# Nanobody swaps against a sugar formyltransferase

The target is dTDP-4-amino-4,6-dideoxyglucose formyltransferase from Mycobacterium bovis.

Target sequence: MTILILTDNVHAHALAVDLQARHGDMDVYQSPIGQLPGVPRCDVAERVAEIVERYDLVLSFHCKQRFPAALIDGVRCVNVHPGFNPYNRGWFPQVFSIIDGQKVGVTIHEIDDQLDHGPIIAQRECAIESWDSSGSVYARLMDIERELVLEHFDAIRDGSYTAKSPATEGNLNLKKDFEQLRRLDLNERGTFGHFLNRLRALTHDDFRNAWFVDASGRKVFVRVVLEPEKPAEA

Starting nanobody, numbered sequentially along the chain: ELQLVESGGGLVQAGGSLTVSCAASGRLSDFRNMGWSRQAPGKERELVAVIVASGIALYADTVKGRFTISRDNAKNTLYLQMNSLKPEDTAMYYCAARERRSPNKIYWGQGTQVTVSG

A model of the two together, with the target as the first chain:
């Protein structure tokens, strides 16, 4: 059993290395647009024939490159996605789920010709609390992802799982949908809860996602800090 | 037990054409992909062509434009049409089929010899 793992994410790469150390016979690459230092690149669009011939399984761990149809048809392809398919498929699921209240979590699924759409192997929901930001939800999603992948890895490797298509198509968010959230209109009207949800959804570590233009024409970046009153003791 | 039996190899002059065939003892639709690999004396086995379940054909760069892979599901047979043959195409040609179900076992034939002279 020879496995190809493709990842453009630092957390997913750490998991991929741990899997490689435990099970052997795996190659770990990033896509052509990846920014992981010291990780070799693989352009799956240009290496389909080699990949189909060499590998028994291709795992996408947050890979930014779309898999061509010939690859999906020629070898079993499985994706690990930090979303709860079919809700808020695509880019930054936790951002959109903080805003719209739909479920978020981790989904392991077979790849088909649509983004984050194929039959589901396993899922686990991540609760969103009222003090969460995109960054805090994402941190928990990475923990859940590691647990879920490790629990199901033998079944994923062997194909001994039963995958099920979602009951609905859900909804899809693209990079442009996220970019449209970033500009804050100072004249926008709404509830305080609506604005808190938007600001915390755009708050992710020290990234400068949310911004507005002040009266002088200056761009001003916004992040929020939310702290719950003391957690209940168990 | 699935068996793959190649045939149609032989001696051909440079610039000539040849078709090799692979008869399967089972249905071709049971495979995720099927293909041809070749091994010249003293060299490692290399991919020649693969046809995937949807019928998309993929080729090694060294044979693109000269070779055509096809299949006949009614006859359970895979073909490789080789045109514009060169002496460097001389090799043992092996048929392979990858099982659709995991663990995606690969079945190999025993090979058919193609020798290009001139």

However plausible they look, all structures and binding effects here are computed predictions, not measurements.

## The binder's loops and the target's Asp56 and Gly74

What do p.Arg32Ile, p.Arg98Lys and p.Asn104Gly do to the starting binder?

Predicted affinity increases greatly, and this design becomes the reference, the best so far, on which further swaps are made. The starting binder has no reliable placement on the target. Now Ile32 in CDR1 rests against the target's loop residues Gly74 and Val75. In CDR3, Lys98 forms a salt bridge with target Asp56 and a hydrogen bond to the backbone of target Tyr55, while Gly104 grazes Asp56. Isoleucine plausibly suits its nonpolar patch better than arginine, but no swap can be credited alone.

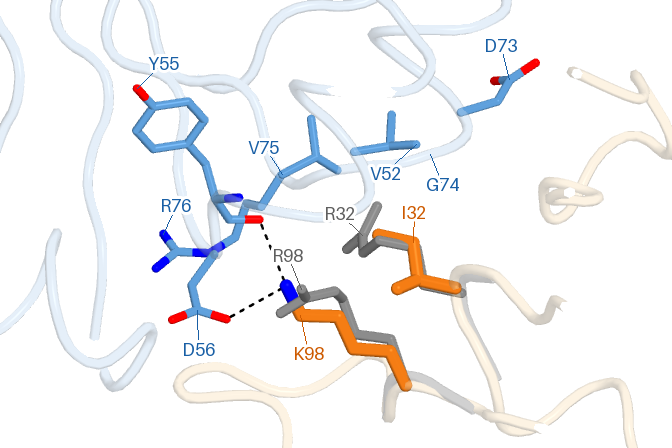
The swaps p.Arg98Lys and p.Arg32Ile, with old side chains gray, new ones orange, and target residues including Tyr55, Asp56, Gly74 and Val75 blue. Here and below, any dashes link polar atoms that lie close in one sampled model; the text follows the consensus of the predictions, so the two can differ.

How does the binder respond to p.Ala53Tyr, p.Leu58Trp and p.Gly104Tyr?

It scores far below the reference. Before the swaps, binder Leu58 in CDR2 lies against the target's helical Val48 and Ala49, while Ala53 and Gly104 just reach target Asp73 and Asp56, respectively. Afterward, no convincing complex emerges. One or more of the aromatic rings may be too bulky for its site.

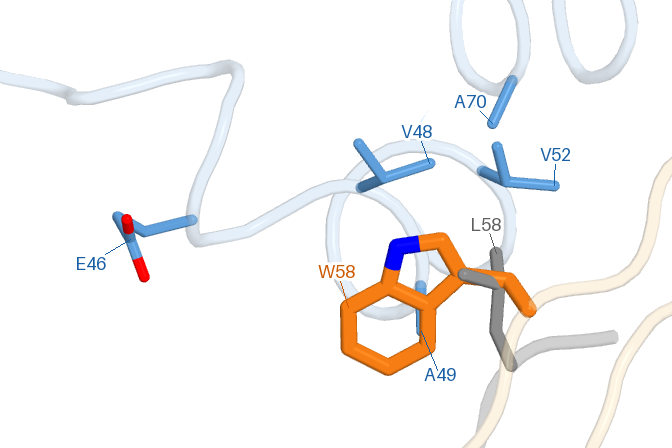
The p.Leu58Trp swap beside target Val48, Ala49, Val52 and Ala70.

What follows from p.Ile32Pro, p.Ser102Gln and p.Pro103Val?

Predicted binding is sharply reduced, so the reference stays. There, binder Ile32 covers target Gly74 and Val75, Ser102 hydrogen-bonds to target Arg76, and Pro103 leans on target Met1. The variant's position is uncertain. Proline restricts the backbone, so adding one to CDR1 and removing one from CDR3 could reshape both loops.

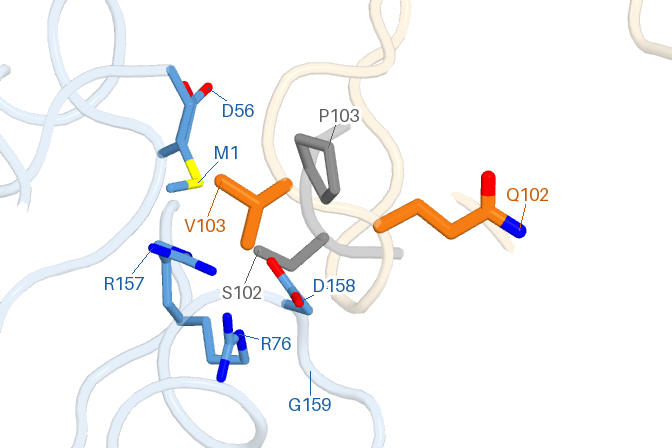
The swaps p.Pro103Val and p.Ser102Gln with target Met1, Asp56, Arg76 and Asp158.

Where does a round of p.Ile32Leu, p.Ala53Ile and p.Arg100Leu lead?

The design underperforms in silico and is set aside. Binder Leu32 loses the hold that isoleucine has on target Gly74 and Val75, and Leu100 takes over that patch, replacing an arginine with no lasting contact. Ile53 meets target Asp73 more fully than alanine does.

The whole binder also shifts. Its Asn33 trades a hydrogen bond to the target's Val52 backbone for contact with Gly74, its framework Leu47 leaves target Ala49 for a backbone hydrogen bond to Glu53, and its Arg101 pairs with target Glu110. New contacts evidently need not add up to a better fit.

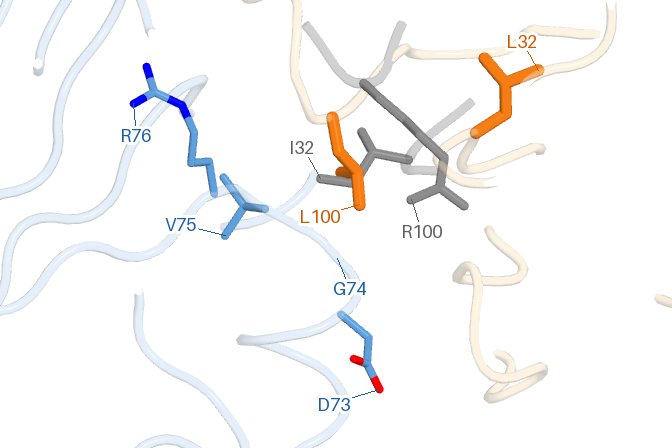
The swaps p.Ile32Leu and p.Arg100Leu along target Asp73, Gly74, Val75 and Arg76.

What if p.Arg100Leu comes with p.Ala57Pro and p.Lys105Leu?

Predicted binding is slightly improved, and all three swaps enter the reference. Binder Leu100 settles against target Gly74, whereas positions 57 and 105 have no stable target contact before or after. Binder Arg101 gains a salt bridge to target Glu110, and Pro103 reaches target Asp56. In exchange, Ile32 lets go of target Gly74 and Val75, and Asn33 loses its bond to the target's Val52 backbone. This trade may explain why the gain is small.

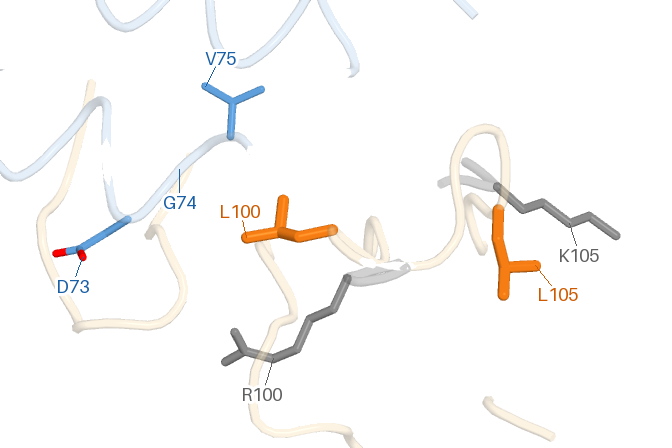
The swaps p.Arg100Leu and p.Lys105Leu with target Asp73, Gly74 and Val75.

How do p.Lys98Arg, p.Arg101Ser and p.Gly104Phe fare together in CDR3?

Predicted affinity decreases steeply, and none is kept. In the reference, binder Lys98 pairs with target Asp56, which Gly104 skims, and Arg101 pairs with target Glu110 despite lying near the target's like-charged Arg76. The variant cannot be placed reliably. Serine cannot keep the salt bridge, and phenylalanine may crowd a spot suited to glycine, in line with the earlier round containing Tyr104.

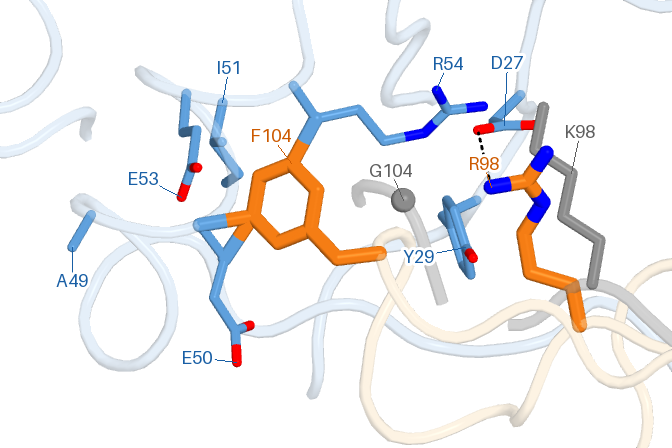
The swaps p.Gly104Phe and p.Lys98Arg, with the old binder laid onto the new pose near target Glu50, Glu53 and Arg54.

## CDR2 and the target's Ala69 to Gly74 stretch

What is the effect of p.Val52Asn, p.Ser54Tyr and p.Leu58Val?

The combination is expected to reduce affinity greatly and is dropped. In the reference, binder Val52 sits against target Asp73 and Gly74, Ser54 hydrogen-bonds to that aspartate, and Leu58 spans target Val48, Ala49 and Ala70. No dependable arrangement remains after the swaps. Asparagine adds polarity, tyrosine holds its hydroxyl much farther out than serine, and valine has less reach than leucine. Any of these could spoil the fit.

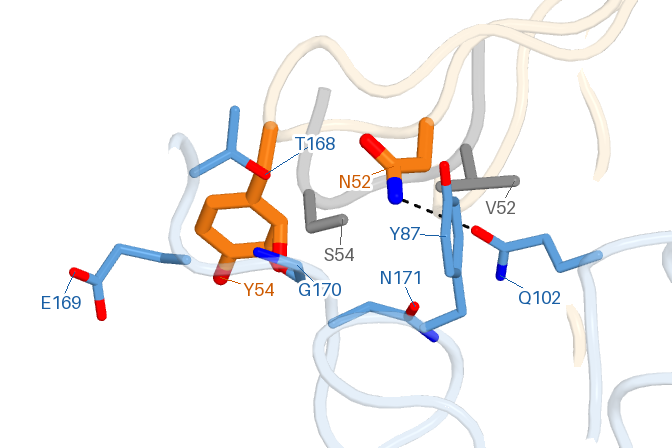
The swaps p.Ser54Tyr and p.Val52Asn, with the old binder overlaid on the new pose by target Tyr87, Gln102 and Glu169.

And what of p.Ile56Leu, p.Lys98His and p.Leu100Gln?

This design scores far below the reference, which stands. Beforehand, binder Ile56 contacts the target's helical Ala69 and Ala70, Lys98 pairs with target Asp56, and Leu100 touches target Gly74. Afterward, the binding mode is unresolved. Histidine is shorter than lysine and mostly uncharged, making a lost salt bridge a reasonable suspect, though the other swaps may contribute.

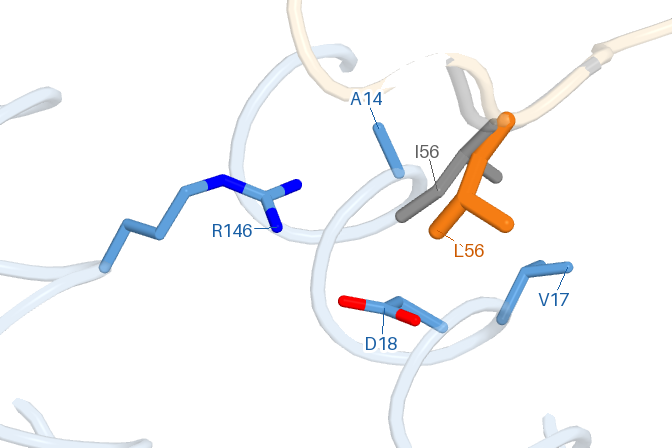
The p.Ile56Leu swap, with the old binder superimposed on the new pose near target Ala14, Val17, Asp18 and Arg146.

## CDR3 and the target's acidic Glu53 and Asp56

What does p.Lys98Arg do alone?

Predicted binding is essentially unchanged, and the reference keeps lysine. Binder Arg98 preserves the salt bridge to target Asp56 and hydrogen-bonds to the target's Glu53 backbone. Meanwhile, binder Ile56, Arg101 and Pro103 lose contact with target Ala69, Glu110 and Asp56, respectively. Either positive side chain seems to serve, which suggests that the large effects in earlier rounds exchanging these two owe more to the accompanying swaps.

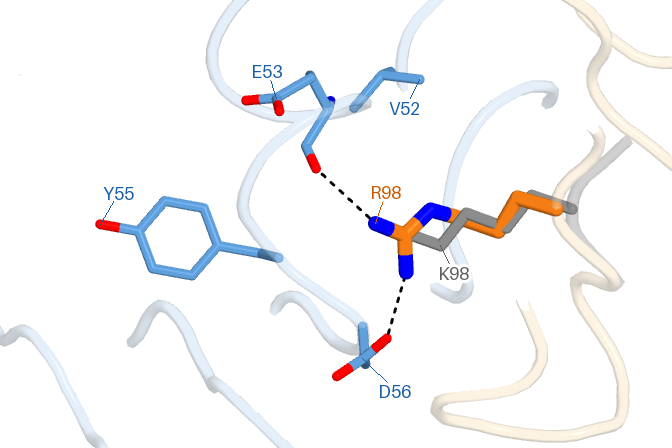
The p.Lys98Arg swap with target Val52, Glu53, Tyr55 and Asp56.

How does p.Ile106Lys compare with the reference?

It outperforms the reference in silico and takes its place. Binder Ile106 has no persistent partner on the target, whereas Lys106 forms a salt bridge with the target's helical Glu53. As the only swap in this round, it earns the credit, most likely because a long, positive side chain can reach the acidic one.

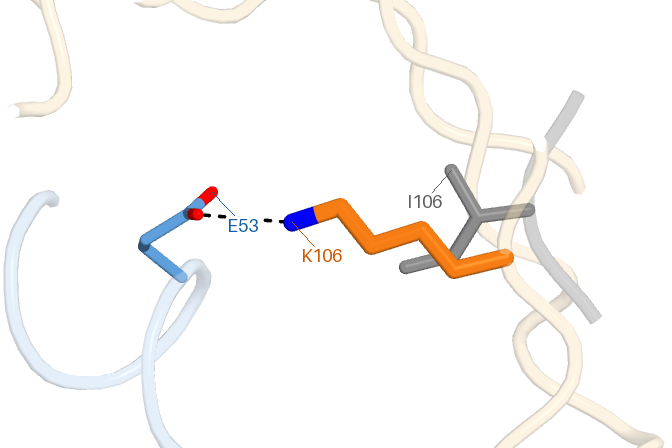
The p.Ile106Lys swap and target Glu53.

What happens with p.Asn33Ser, p.Leu58Trp and p.Lys98Asn?

A large decrease in predicted affinity rules them out. In the reference, binder Lys98 pairs with target Asp56 and bonds to the backbone of target Val52, Glu53 and Tyr55. Binder Asn33 bonds to the target's Gly74 backbone, and Leu58 covers target Val48, Ala49 and Ala70. The variant finds no trustworthy position. Short, neutral asparagine probably cannot stand in for lysine, and Trp58 again appears in a poor design, but neither is tested alone.

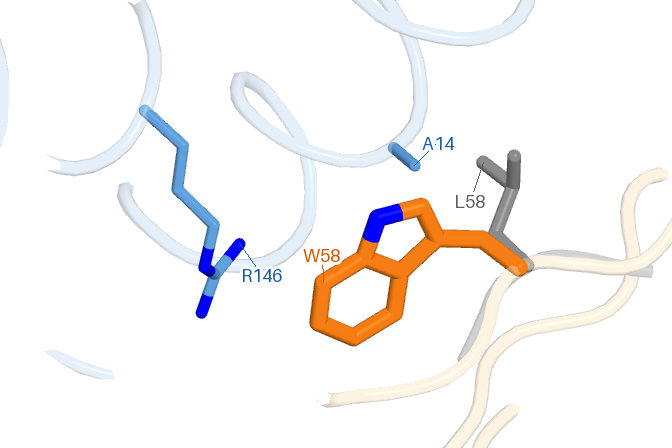
The p.Leu58Trp swap, with the old binder laid over the new pose beside target Ala14 and Arg146.

## Around the target's Asp73 and Met1

What does p.Ala53Ile change by itself?

The design scores about level with the reference, so the swap is not adopted in this round. Where alanine only brushes target Asp73, binder Ile53 presses against it, and their backbones share a hydrogen bond. Binder Asn33 also gains packing against target Gly74. However, Leu47 leaves target Ala49 and Lys106 loses its salt bridge to target Glu53, so gains and losses may cancel.

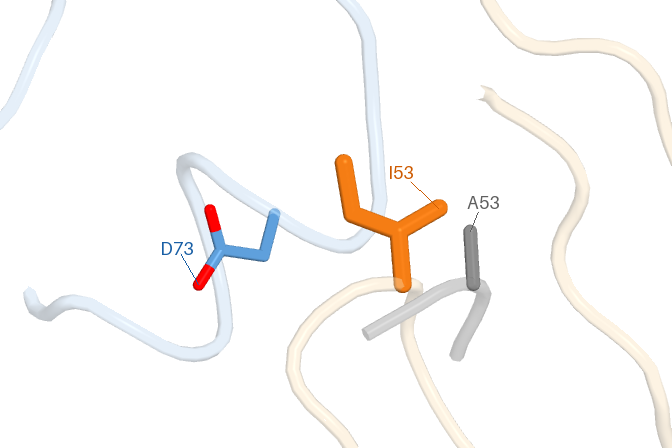
The p.Ala53Ile swap next to target Asp73.

How does a round of p.Lys98Ile, p.Leu100Tyr and p.Pro103Trp turn out?

Predicted binding is greatly reduced, and the reference holds. Isoleucine can supply neither the salt bridge to target Asp56 nor the side-chain hydrogen bonds of binder Lys98. Large rings also replace Leu100, which lies on target Gly74, and Pro103, which lies on target Met1. With no credible complex to inspect, lost charge and added bulk both remain possible causes.

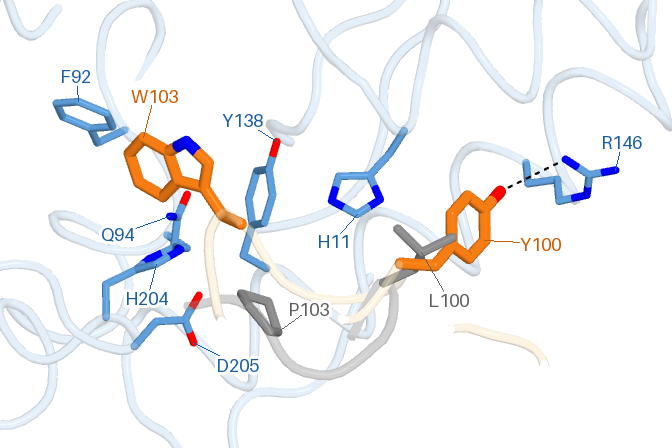
The swaps p.Pro103Trp and p.Leu100Tyr, with the old binder aligned to the new pose near target Phe92, Tyr138 and His204.

What if p.Ala53Ile is joined by p.Phe31Met and p.Met34Ser?

Together they are expected to enhance affinity, and all three pass into the reference. Binder Ile53 again adds packing and a backbone hydrogen bond at target Asp73. Positions 31 and 34 have no regular target contact in either form, yet their neighbors recover some: Ile32 returns to target Gly74 and Val75 as Leu100 withdraws, and Asn33 bonds to the target's Val52 backbone again. Since Ile53 alone makes little difference, the CDR1 swaps probably help indirectly, perhaps by repositioning their loop.

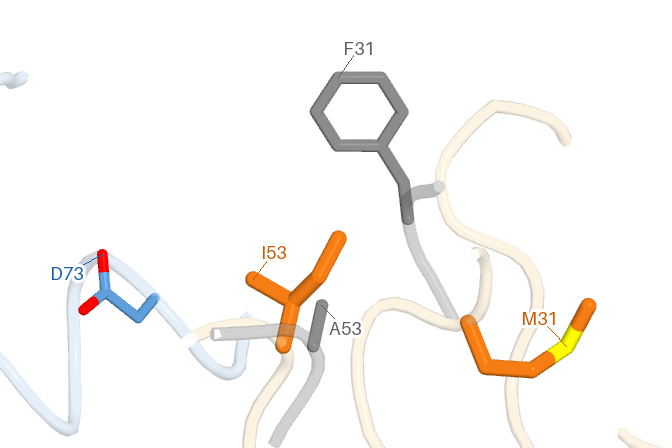
The swaps p.Ala53Ile and p.Phe31Met with target Asp73.

## The edges of the interface

What comes of p.Tyr59Phe, p.Pro103Asn and p.Lys106His?

Predicted affinity stays about the same, and the reference is retained. Binder position 59 skims target Ala49 with either ring, and Asn103 touches target Met1 and Asp158 more lightly than proline does. His106 exchanges the salt bridge with target Glu53 for a hydrogen bond to Asp56. Binder Ile32, Leu58 and Arg101 gain contacts with target Asp73, Val52 and Glu110, respectively, while Leu58 leaves target Ala70, and Asn33 and Lys98 lose their bonds to the target's Val52 backbone. The changes appear to balance.

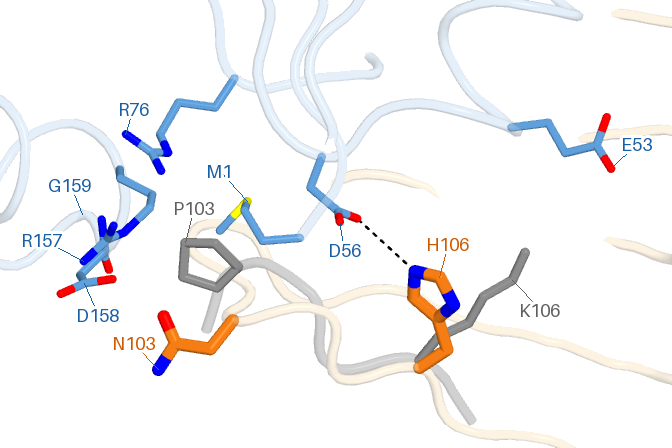
The swaps p.Pro103Asn and p.Lys106His with target Met1, Glu53, Asp56 and Asp158.

How does p.Glu99Ser affect the design?

It scores slightly above the reference and is carried forward. Neither side chain at this CDR3 position steadily touches the target, so contacts do not explain the gain. Removing a negative charge from a loop facing an acidic surface is one possible reason.

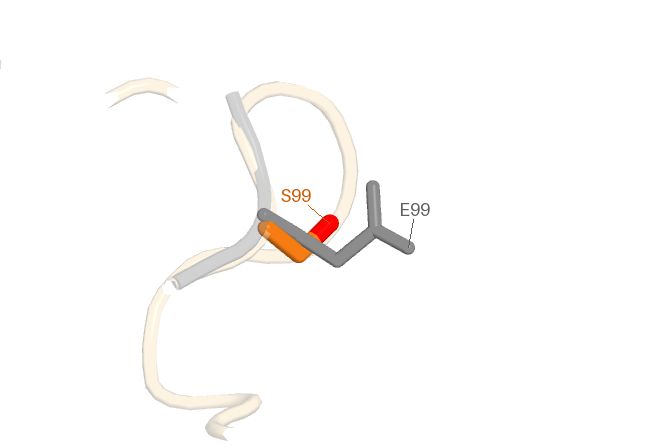
The p.Glu99Ser swap, with no target residue close enough to draw.

## The whole interface

The best design overall scores far above the starting nanobody and has a confidently predicted interface. It carries p.Phe31Met, p.Arg32Ile, p.Met34Ser, p.Ala53Ile, p.Ala57Pro, p.Arg98Lys, p.Glu99Ser, p.Arg100Leu, p.Asn104Gly, p.Lys105Leu and p.Ile106Lys.

Its sequence: ELQLVESGGGLVQAGGSLTVSCAASGRLSDMINSGWSRQAPGKERELVAVIVISGIPLYADTVKGRFTISRDNAKNTLYLQMNSLKPEDTAMYYCAAKSLRSPGLKYWGQGTQVTVSG

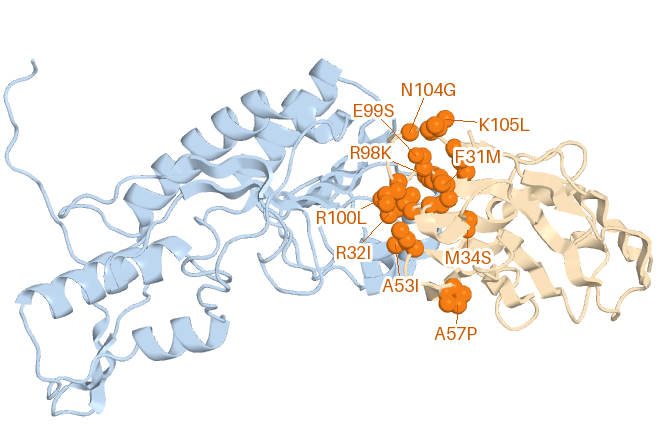
The whole final complex, with the target pale blue, the binder pale orange, and side chains that differ from the start as orange spheres.

What does this target want from a binder?

The predictions favor positive charge in CDR3: lysine or arginine at binder position 98 for target Asp56, and lysine at 106 for target Glu53. They also favor medium-sized aliphatic side chains, with binder Leu47, Val50, Ile56 and Leu58 on the target helices around Ala49, Val52 and Ala70, and binder Ile32, Val52 and Ile53 along target Asp73 to Val75. Small polar residues add hydrogen bonds, binder Asn33 to the target backbone and Ser54 to target Asp73, while binder Pro103 rests on target Met1.

The predictions disfavor designs that remove the charge at binder position 98, put proline at 32, or bring aromatic rings to 53, 54, 58, 100, 103 or 104. Each of these warnings comes from combined swaps, so the blame on any single position remains an inference.